Tuning a nanobody against an acidic patch on a protein-disulfide reductase

The most distinctive residue of this site was an aspartate in a target loop, where the CDR2 and CDR3 of the nanobody converged. The target was a protein-disulfide reductase from Ecdysozoa, and the binder was a VHH of 121 residues. Every structure and outcome here was computed, with a model's judgement of the interface standing in for measurement.

Target sequence: DKVVGLYFSAHWCPPCRQFTPVLRDFYGELEDSGEFEVVFVSFDRSEADLKKYMDEAHGDWYYVPFGSPKIQELATKYGVSGIPALIIIKGDGKEITKNGRADVQGKPPKAALSAWKAA

Starting nanobody: EVQLVESGGGLVQPGGSLRLSCAASGFPVSRRGVGWFRQAPGQEREFVAAIFRHQGRTDYSDSAEGRFTISRDNAKNTVYLQMNSLKPEDTGVYFCARRAPGGTLYDYDVWGQGTQVTVSS

Folding the sequences together gives this model.
């Protein structure tokens, strides 16, 4: 029932820094409903950089801890080759779309969520 | 109709303890970050501690780290600040605040009226 956005990103990445506030605003419209969640998967090069990025720009969403093998496992599983990437999955891990970034930029939040849930 | 009401302030001797409460209405504390701030006379409001929605995540100012503990009770819809080893420089009005939706982790949109903490011999 819950839709998850796996957000692959890093503080050193300028397009990531440009997109993160857009995703944060999008998430803010949906965060109280419990129907949409974001998990930040960081390609930052240190824990300090990861935390600085979250503090400066991120919403109040989940993240994969620095150093976790899940970072590379998730990137491999969903075929992520560049950042920023927003992969939309169902709660069980089934991929809905790799085009989450475009959906966030091009659709009102409730419309995007409805489309993802219908897939 | 979102409201935050602080309580538990008072006069305490240096080295003592207080527990502040932030009773929330109009939103569940389980789903929104809440922070504590303080303000001494003639000074700007400063961050003390925050509790976030996920992963048991909390944060503390340098002055609070190791002495203060933020927690929440979802059943009572209340956030607490346990303050131990109090010092005179902890004196001030303590406010709780709700994290703004769509903001960064440290943007807050609704504030309580505050509770006075005075640490003095």
């Amino acid at each position: 029932d819950k839709v998850v956005g796996l957000y692959f990103s890093a503080h050193w990445c300028p397009p990531c820094r440009q997109f993160t506030p857009v995703l944060r605003d999008f998430y803010g419209e949906l965060e109280d409903s419990g129907e949409f969640e974001v998990v930040f998967v960081s390609f930052d090069r240190s824990e300090a950089d990861l935390k600085k990025y979250m503090d400066e720009a991120h919403g109040d969403w989940y993240y994969v801890p620095f150093g976790s093998p899940k970072i590379q496992e998730l990137a491999t599983k969903y075929g992520v080759s560049g950042i920023p990437a927003l992969i939309i999955i169902k709660g069980d891990g089934k991929e809905i779309t790799k085009n989450g970034r475009a959906d966030v930029q091009g659709k009102p939040p409730k419309a995007a969520l409805s489309a993802w849930k219908a897939a | 109709e979102v409201q935050l009401v602080e309580s538990g302030g008072g006069l305490v001797q240096p080295g003592g303890s207080l527990r502040l409460s932030c009773a929330a209405s109009g939103f569940p504390v389980s789903r929104r970050g809440v922070g504590w701030f303080r303000q001494a006379p003639g000074q700007e409001r400063e961050f003390v501690a925050a509790i976030f929605r996920h992963q048991g995540r909390t944060d503390y100012s340098d002055s609070a780290e190791g002495r203060f503990t933020i927690s929440r009770d979802n059943a009572k819809n209340t956030v607490y600040l346990q303050m131990n080893s109090l010092k005179p420089e902890d004196t001030g009005v303590y406010f709780c605040a709700r994290r703004a939706p769509g903001g960064t982790l440290y943007d807050y949109d609704v504030w309580g009226q505050g509770t006075q903490v005075t640490v003095s011999s």

Numbering runs sequentially along each chain and follows no antibody scheme. The aspartate was target D60. Around it the target offered helical E31, D32 and D55, strand residue E37, and an aromatic stretch of W61, Y62 and Y63. Each round made one or more substitutions in the template, meaning the best design up to that point.

Round 1 made R53K in CDR2, and the variant was expected to surpass the starting design in binding. The arginine had formed a salt bridge with target E37 but sat near the positive charge of target K2. Lysine kept the hydrogen bonds to target Y27 and D60, paired with target E31 instead, and avoided K2. Relief of that repulsion may have helped. This variant became the template.

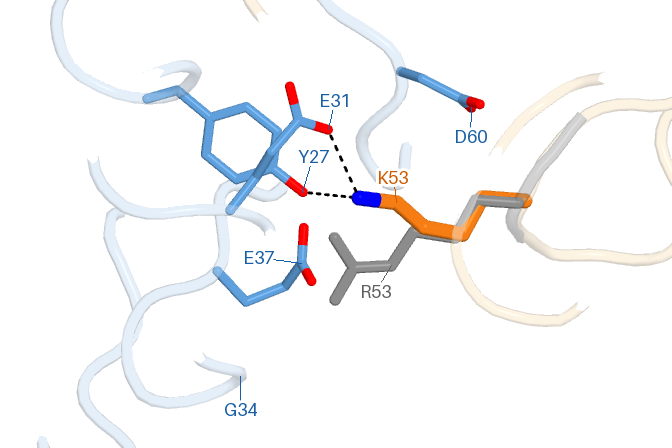
R53K beside target Y27, E31, E37 and D60, with the old side chain gray, the new one orange and target residues blue. Throughout, dashed lines are the polar contacts of just the one model drawn; some don't hold up in repeat predictions, and the text doesn't count them.

Carrying H54R in CDR2, the round 2 binder was predicted to be impaired relative to the template. Histidine had rested against target W61 and Y62 and hydrogen bonded to Y62. Arginine turned toward target M54 and Y63 and formed a salt bridge with target D55, while binder K53 swung from target E31 to E37. Even on this acidic surface, an added charge pair apparently could not replace the histidine's fit.

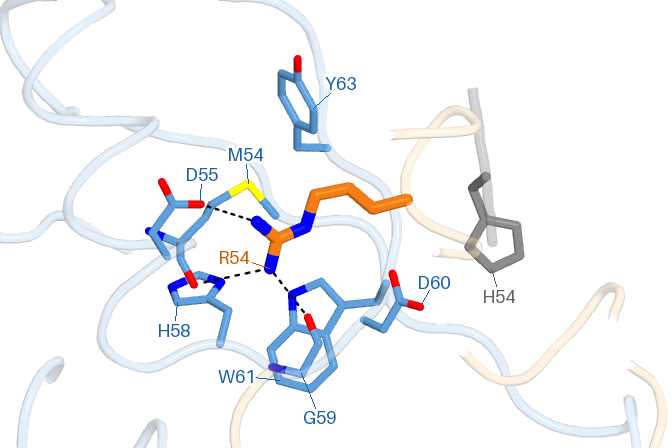
H54R with target M54, D55, G59, D60, W61 and Y63.

In round 3, given R31N+Y106R, predicted binding stayed about level. Binder R31 in CDR1 had hydrogen bonded to the backbone of target D32, and binder Y106 in CDR3 had leaned on target D55. Neither replacement found a lasting partner, which suggested that the old contacts contributed little in this setting. The template was left as it was.

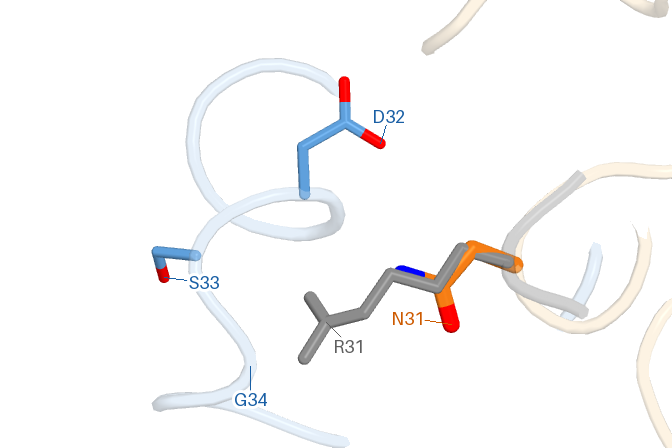
R31N near target D32, S33 and G34.

Here was the deal with H54L in round 4: it was modelled to bind worse. Leucine lay against target Y62 and Y63, but it lost W61 and had no polar atom for the hydrogen bond to Y62. Next door, binder Q55 let go of target Y62 and the Y63 backbone. Hydrophobic contact alone seemed insufficient for this aromatic stretch.

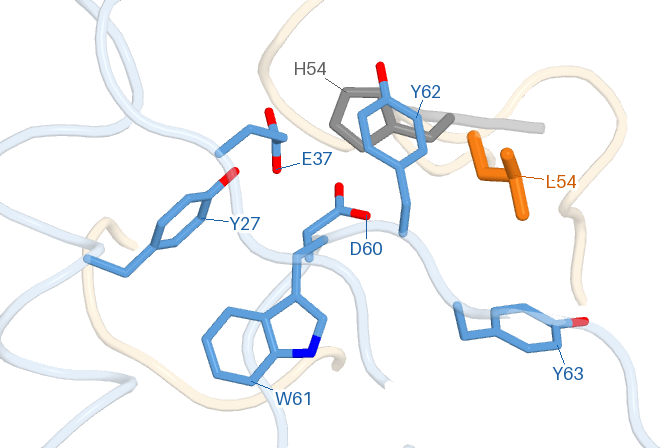
H54L against target W61, Y62 and Y63.

Given H54I+L105E, the round 5 variant was expected to fall short of the template. Isoleucine, like leucine, touched target Y62 and Y63 without the hydrogen bond. In CDR3, L105 had covered target D60, whereas the glutamate sat against the similarly charged target D55. Binder F52 also came off D60. Either substitution could have caused the decline.

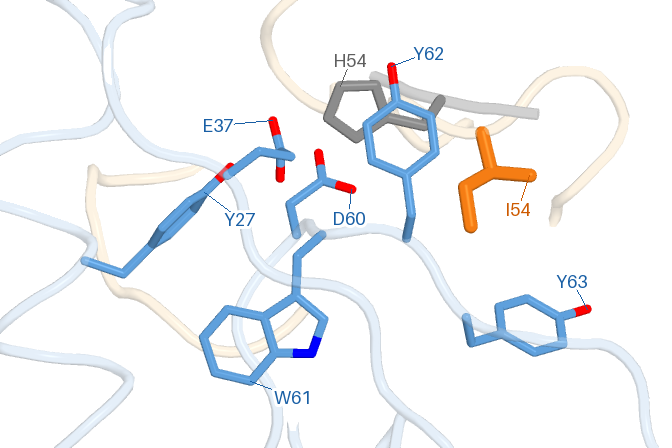
H54I alongside target D60, W61, Y62 and Y63.

With H54W+Q55Y in round 6, the binder was severely impaired in predicted binding. Tryptophan only grazed target Y62, and the new tyrosine held none of the glutamine's contacts with target Y62 and Y63, including the backbone hydrogen bond. Facing aromatic residues with larger rings produced less contact here, perhaps because they did not fit together.

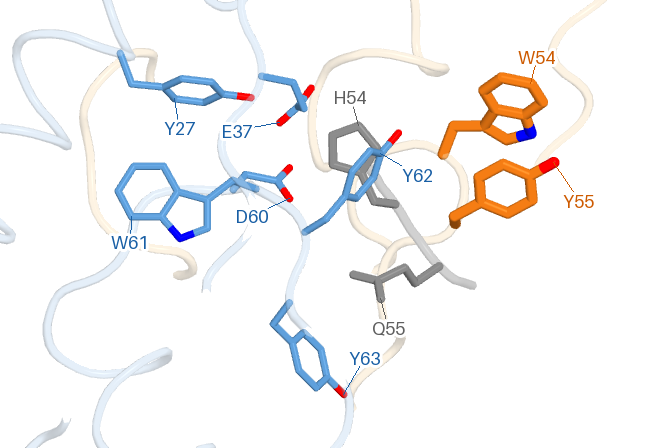
H54W+Q55Y facing target W61, Y62 and Y63.

Computed binding held roughly steady with K53T in round 7. Threonine gave up the lysine's hydrogen bond to target Y27 and its salt bridge with target E31. It kept the main-chain hydrogen bond to target D60 and added a bond from its hydroxyl, while binder H54 picked up the D60 backbone. A closer hold on that loop plausibly offset the missing charge. The template kept K53.

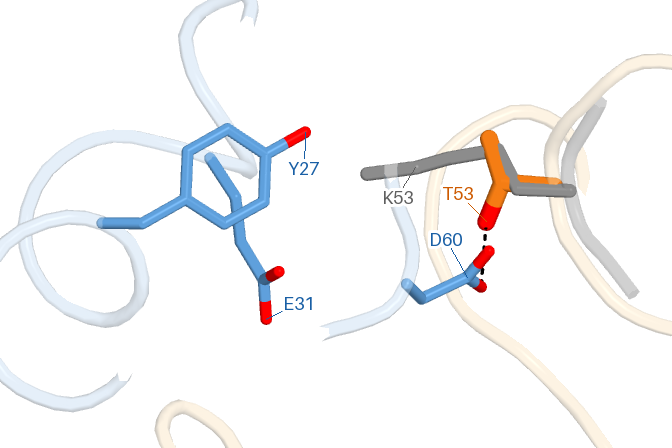
K53T among target Y27, E31 and D60.

As for R57L+R99K in round 8, that variant was predicted to bind far worse. In CDR2, R57 had lain along target M54 and paired with target D55, while leucine merely brushed M54 and Y63. In CDR3, R99 had formed salt bridges with target E31 and D60, while lysine only rested on D60. Binder H54 also lost its hydrogen bond to target Y62. The missing charge pairs were a likely cause, though the blame could not be divided.

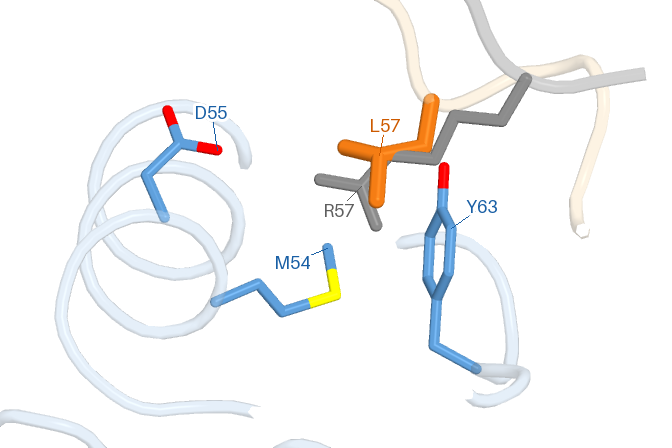
R57L near target M54, D55 and Y63.

Round 9 introduced P101E in CDR3, and the variant was expected to trail the template. Proline had made only glancing contact with target G28 and E31. Glutamate settled against G28 but brought its negative charge close to target D32. Repulsion was a reasonable explanation, as was losing the proline's restraint on the loop.

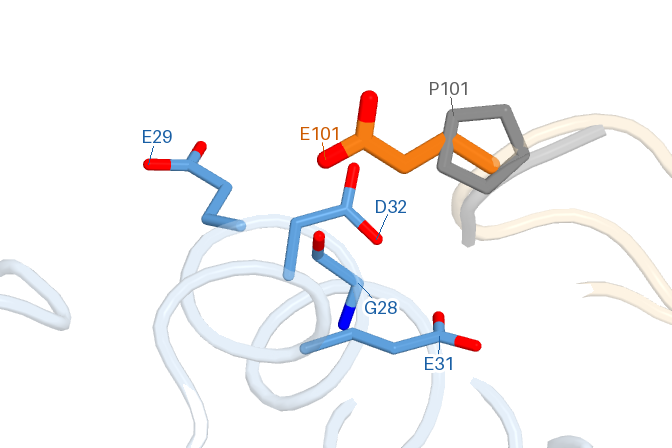
P101E beside target G28, E29, E31 and D32.

Carrying R32K in CDR1, the round 10 binder was greatly weakened in the prediction. Lysine kept the arginine's salt bridge with target D32 and even added target E31, so its own contacts did not explain the result. Elsewhere, binder R31 lost the target D32 backbone, binder K53 moved from target E31 to E37, and binder H54 left target W61. The arginine may have helped keep these neighbors in register.

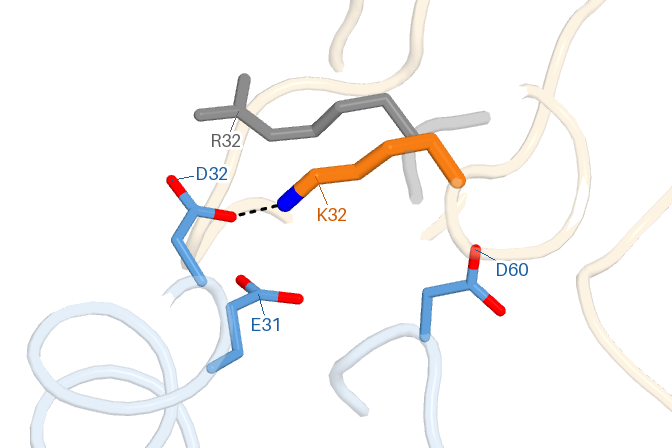
R32K with target E31, D32 and D60.

In round 11, given R32Y+K53R, modelled binding dropped. Tyrosine reduced the salt bridge with target D32 to a hydrogen bond. The restored arginine at 53 kept target Y27 and D60 and paired with both E31 and E37, yet the richer contacts brought no net benefit. Round 1 had already favored lysine there, so the tyrosine's own cost remained uncertain.

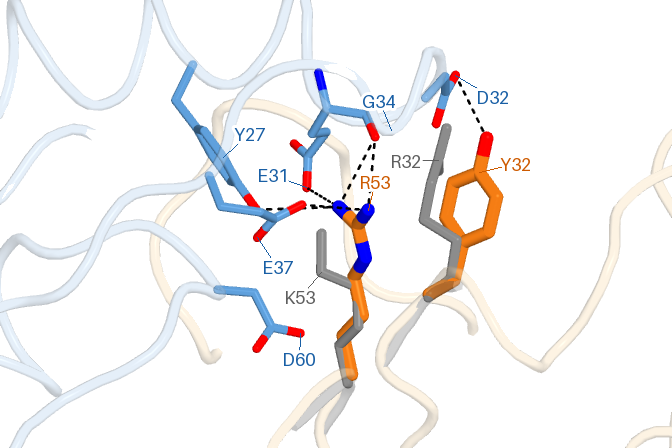
R32Y+K53R among target Y27, E31, D32, E37 and D60.

The story with R57K+G103F in round 12 was that it was predicted to bind far worse. In the template, R57 had engaged target M54 and D55, and G103 in CDR3 had skimmed target R24, H58 and G59. The variant could not be placed reliably on the target, so there were no new contacts to interpret. A phenyl ring may have found no room in place of glycine, but the lysine could also have contributed.

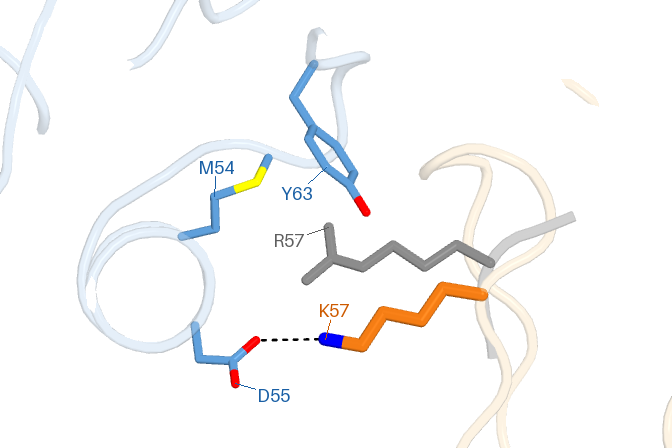
R57K next to target M54, D55 and Y63.

Given F52L+Y106H, the round 13 variant was expected to outdo the template. Leucine in CDR2 covered target D60 as phenylalanine had. Where Y106 had simply leaned on target D55, histidine also hydrogen bonded to its side chain and backbone. Binder R57 gave up its salt bridge with D55 and gained contact with target Y63, and binder D59 came close to the like charge of D55. The new hydrogen bonds may have outweighed those costs, although neither substitution was tested alone. Both were carried forward.

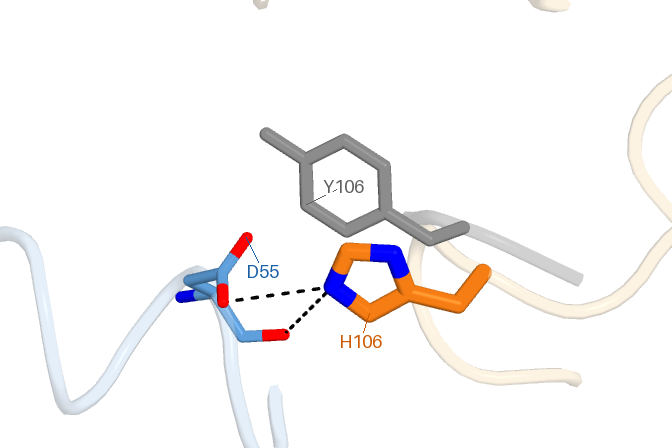
Y106H beside target D55.

With H54Y in round 14, the binder was strongly impaired in computed binding against the new template. Tyrosine contacted target Y62 and Y63 but reproduced neither the histidine's contact with W61 nor its hydrogen bond to Y62. Binder Q55 slipped off Y62, and binder K53 again traded target E31 for E37. A ring with a polar group was apparently not enough without the histidine's size and geometry.

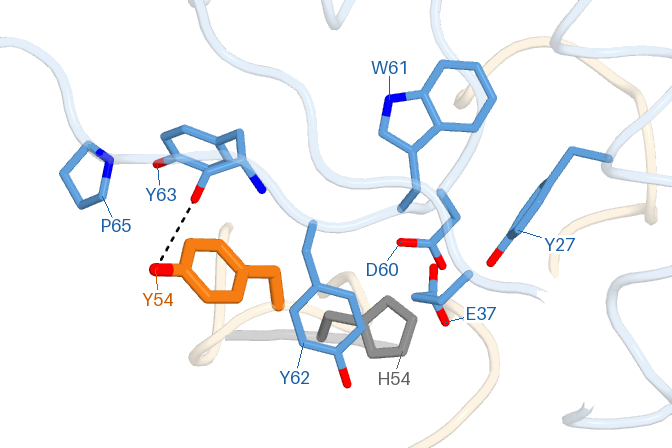
H54Y with target W61, Y62, Y63 and P65.

Predicted binding fell with L105I+H106D in round 15. Isoleucine lost the leucine's contact with target D60 and scarcely reached target D55, and binder L52 came off D60 as well. Aspartate kept none of the histidine's bonds to D55. Branching near the backbone at 105 and an acid facing an acid at 106 were both plausible liabilities.

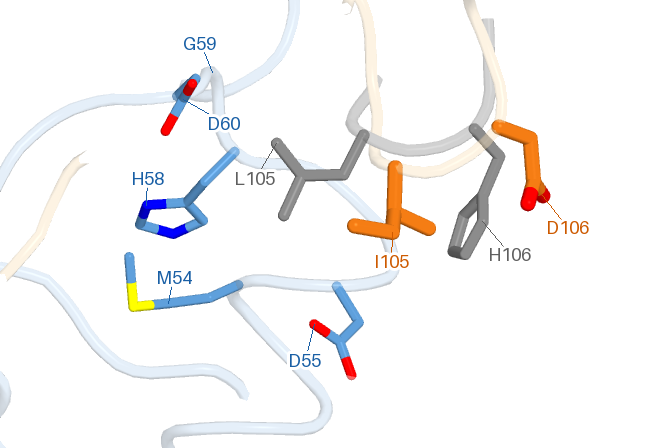
L105I+H106D near target M54, D55, H58, G59 and D60.

Here was the deal with R32K+P101G in round 16: it was computed to bind far worse. Lysine still paired with target D32, but glycine lost the contact that proline made with target G28 in this template, and the nanobody shifted on the target. Binder R31, K53 and H54 lost the same contacts as in round 10. That echo pointed toward R32K, though a more flexible CDR3 may have added to the damage.

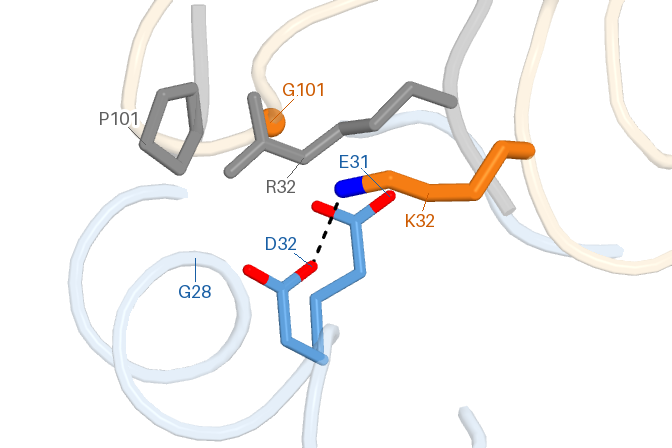
R32K+P101G beside target G28, E31 and D32.

Given R31N+K53N, the round 17 variant was expected to fall far short of the template. Binder N31 lost the target D32 backbone. Binder N53 held on to target D60 but lost Y27 and E31, without the extra hydrogen bond that threonine had supplied. Binder R57 also left target M54 and Y63 for D55, and binder H106 lost the D55 backbone. Both positions had tolerated change in an earlier template, so the contacts only partly explained so large a drop.

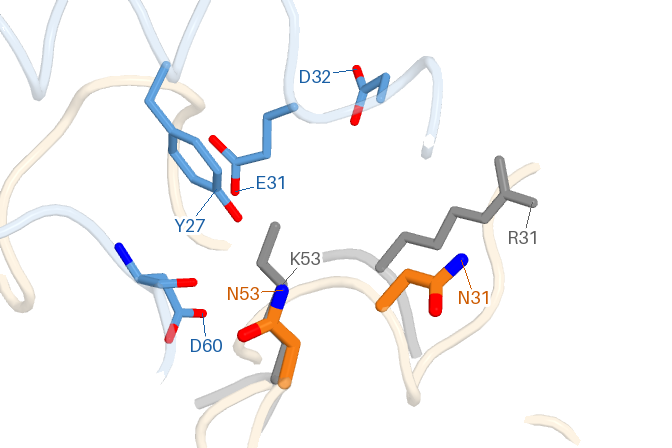
R31N+K53N with target Y27, E31, D32 and D60.

Carrying S30E+V34T in CDR1, the round 18 binder was predicted to be improved over the template. Neither position had a stable contact with the target before or after. Nearby, binder R31 now nestled against target D32, and binder K53 against target E31. A subtle change in how the loops were supported could have been responsible, but the contacts gave no direct explanation. Both substitutions entered the template.

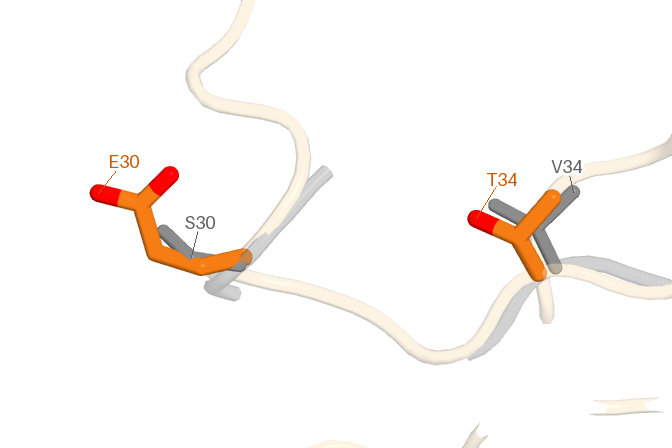
S30E+V34T, with no target residue close enough to be drawn.

In round 19, given R57I+T104D, computed binding dropped steeply. Binder R57 had been lying against target M54 and Y63 and hydrogen bonding to the target W61 backbone, while T104 in CDR3 had rested on target R24. An aspartate might have seemed a natural partner for R24, but no trustworthy bound arrangement emerged. Losing the long arginine was a possible cause that could not be separated from adding an acid near an acidic surface.

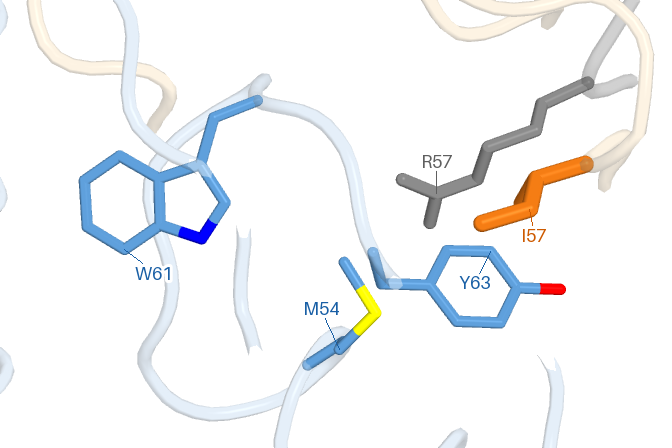
R57I near target M54, W61 and Y63.

The best design overall was the round 18 template, which carried S30E+V34T+F52L+R53K+Y106H. It was predicted to bind far better than the starting nanobody, and its interface was modelled with confidence.

Final nanobody: EVQLVESGGGLVQPGGSLRLSCAASGFPVERRGTGWFRQAPGQEREFVAAILKHQGRTDYSDSAEGRFTISRDNAKNTVYLQMNSLKPEDTGVYFCARRAPGGTLHDYDVWGQGTQVTVSS

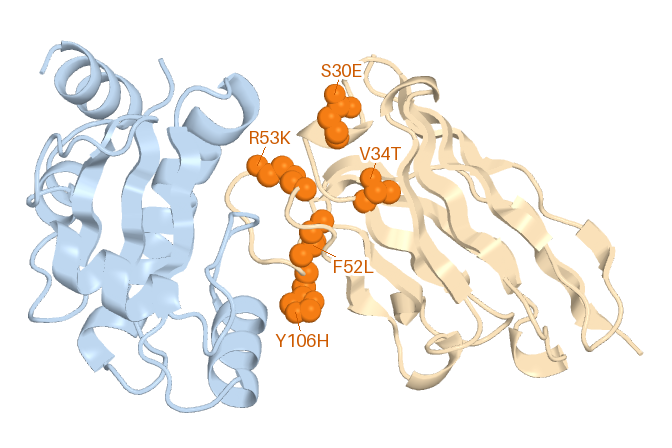
The whole final complex, with the target pale blue, the binder pale orange and the side chains that differ from the start as orange spheres.

Taken together, the predictions favored a binder that surrounded target D60 and met the acidic helix with particular positive side chains. Binder R99 paired with D60, while L52 and L105 supplied nonpolar cover. Binder position 32 did best with arginine against target D32, and even lysine was costly there. Position 53 preferred lysine to arginine, with threonine a roughly equal alternative. That lysine pointed at target E31 in every improved design and swung to E37 in many weaker ones, which may have signalled a disturbed interface.

At the aromatic stretch, the predictions favored a compact, hydrogen-bonding histidine at binder position 54, with Q55 reaching the backbone of target Y63. Every variant that replaced H54 lost ground. Histidine also suited binder position 106 opposite target D55, although its gain was shared with L52, just as E30 and T34 helped as a pair from outside the contact surface. R57 looked worth keeping, with the caveat that it was only ever replaced alongside another residue.

The predictions disfavored larger rings or purely hydrophobic side chains at binder position 54, replacing P101, and every variant that put an acid into CDR3 at 101, 104, 105 or 106. They also gave no automatic reward for extra salt bridges, since positive charge seemed to help only where it left the neighboring contacts in place.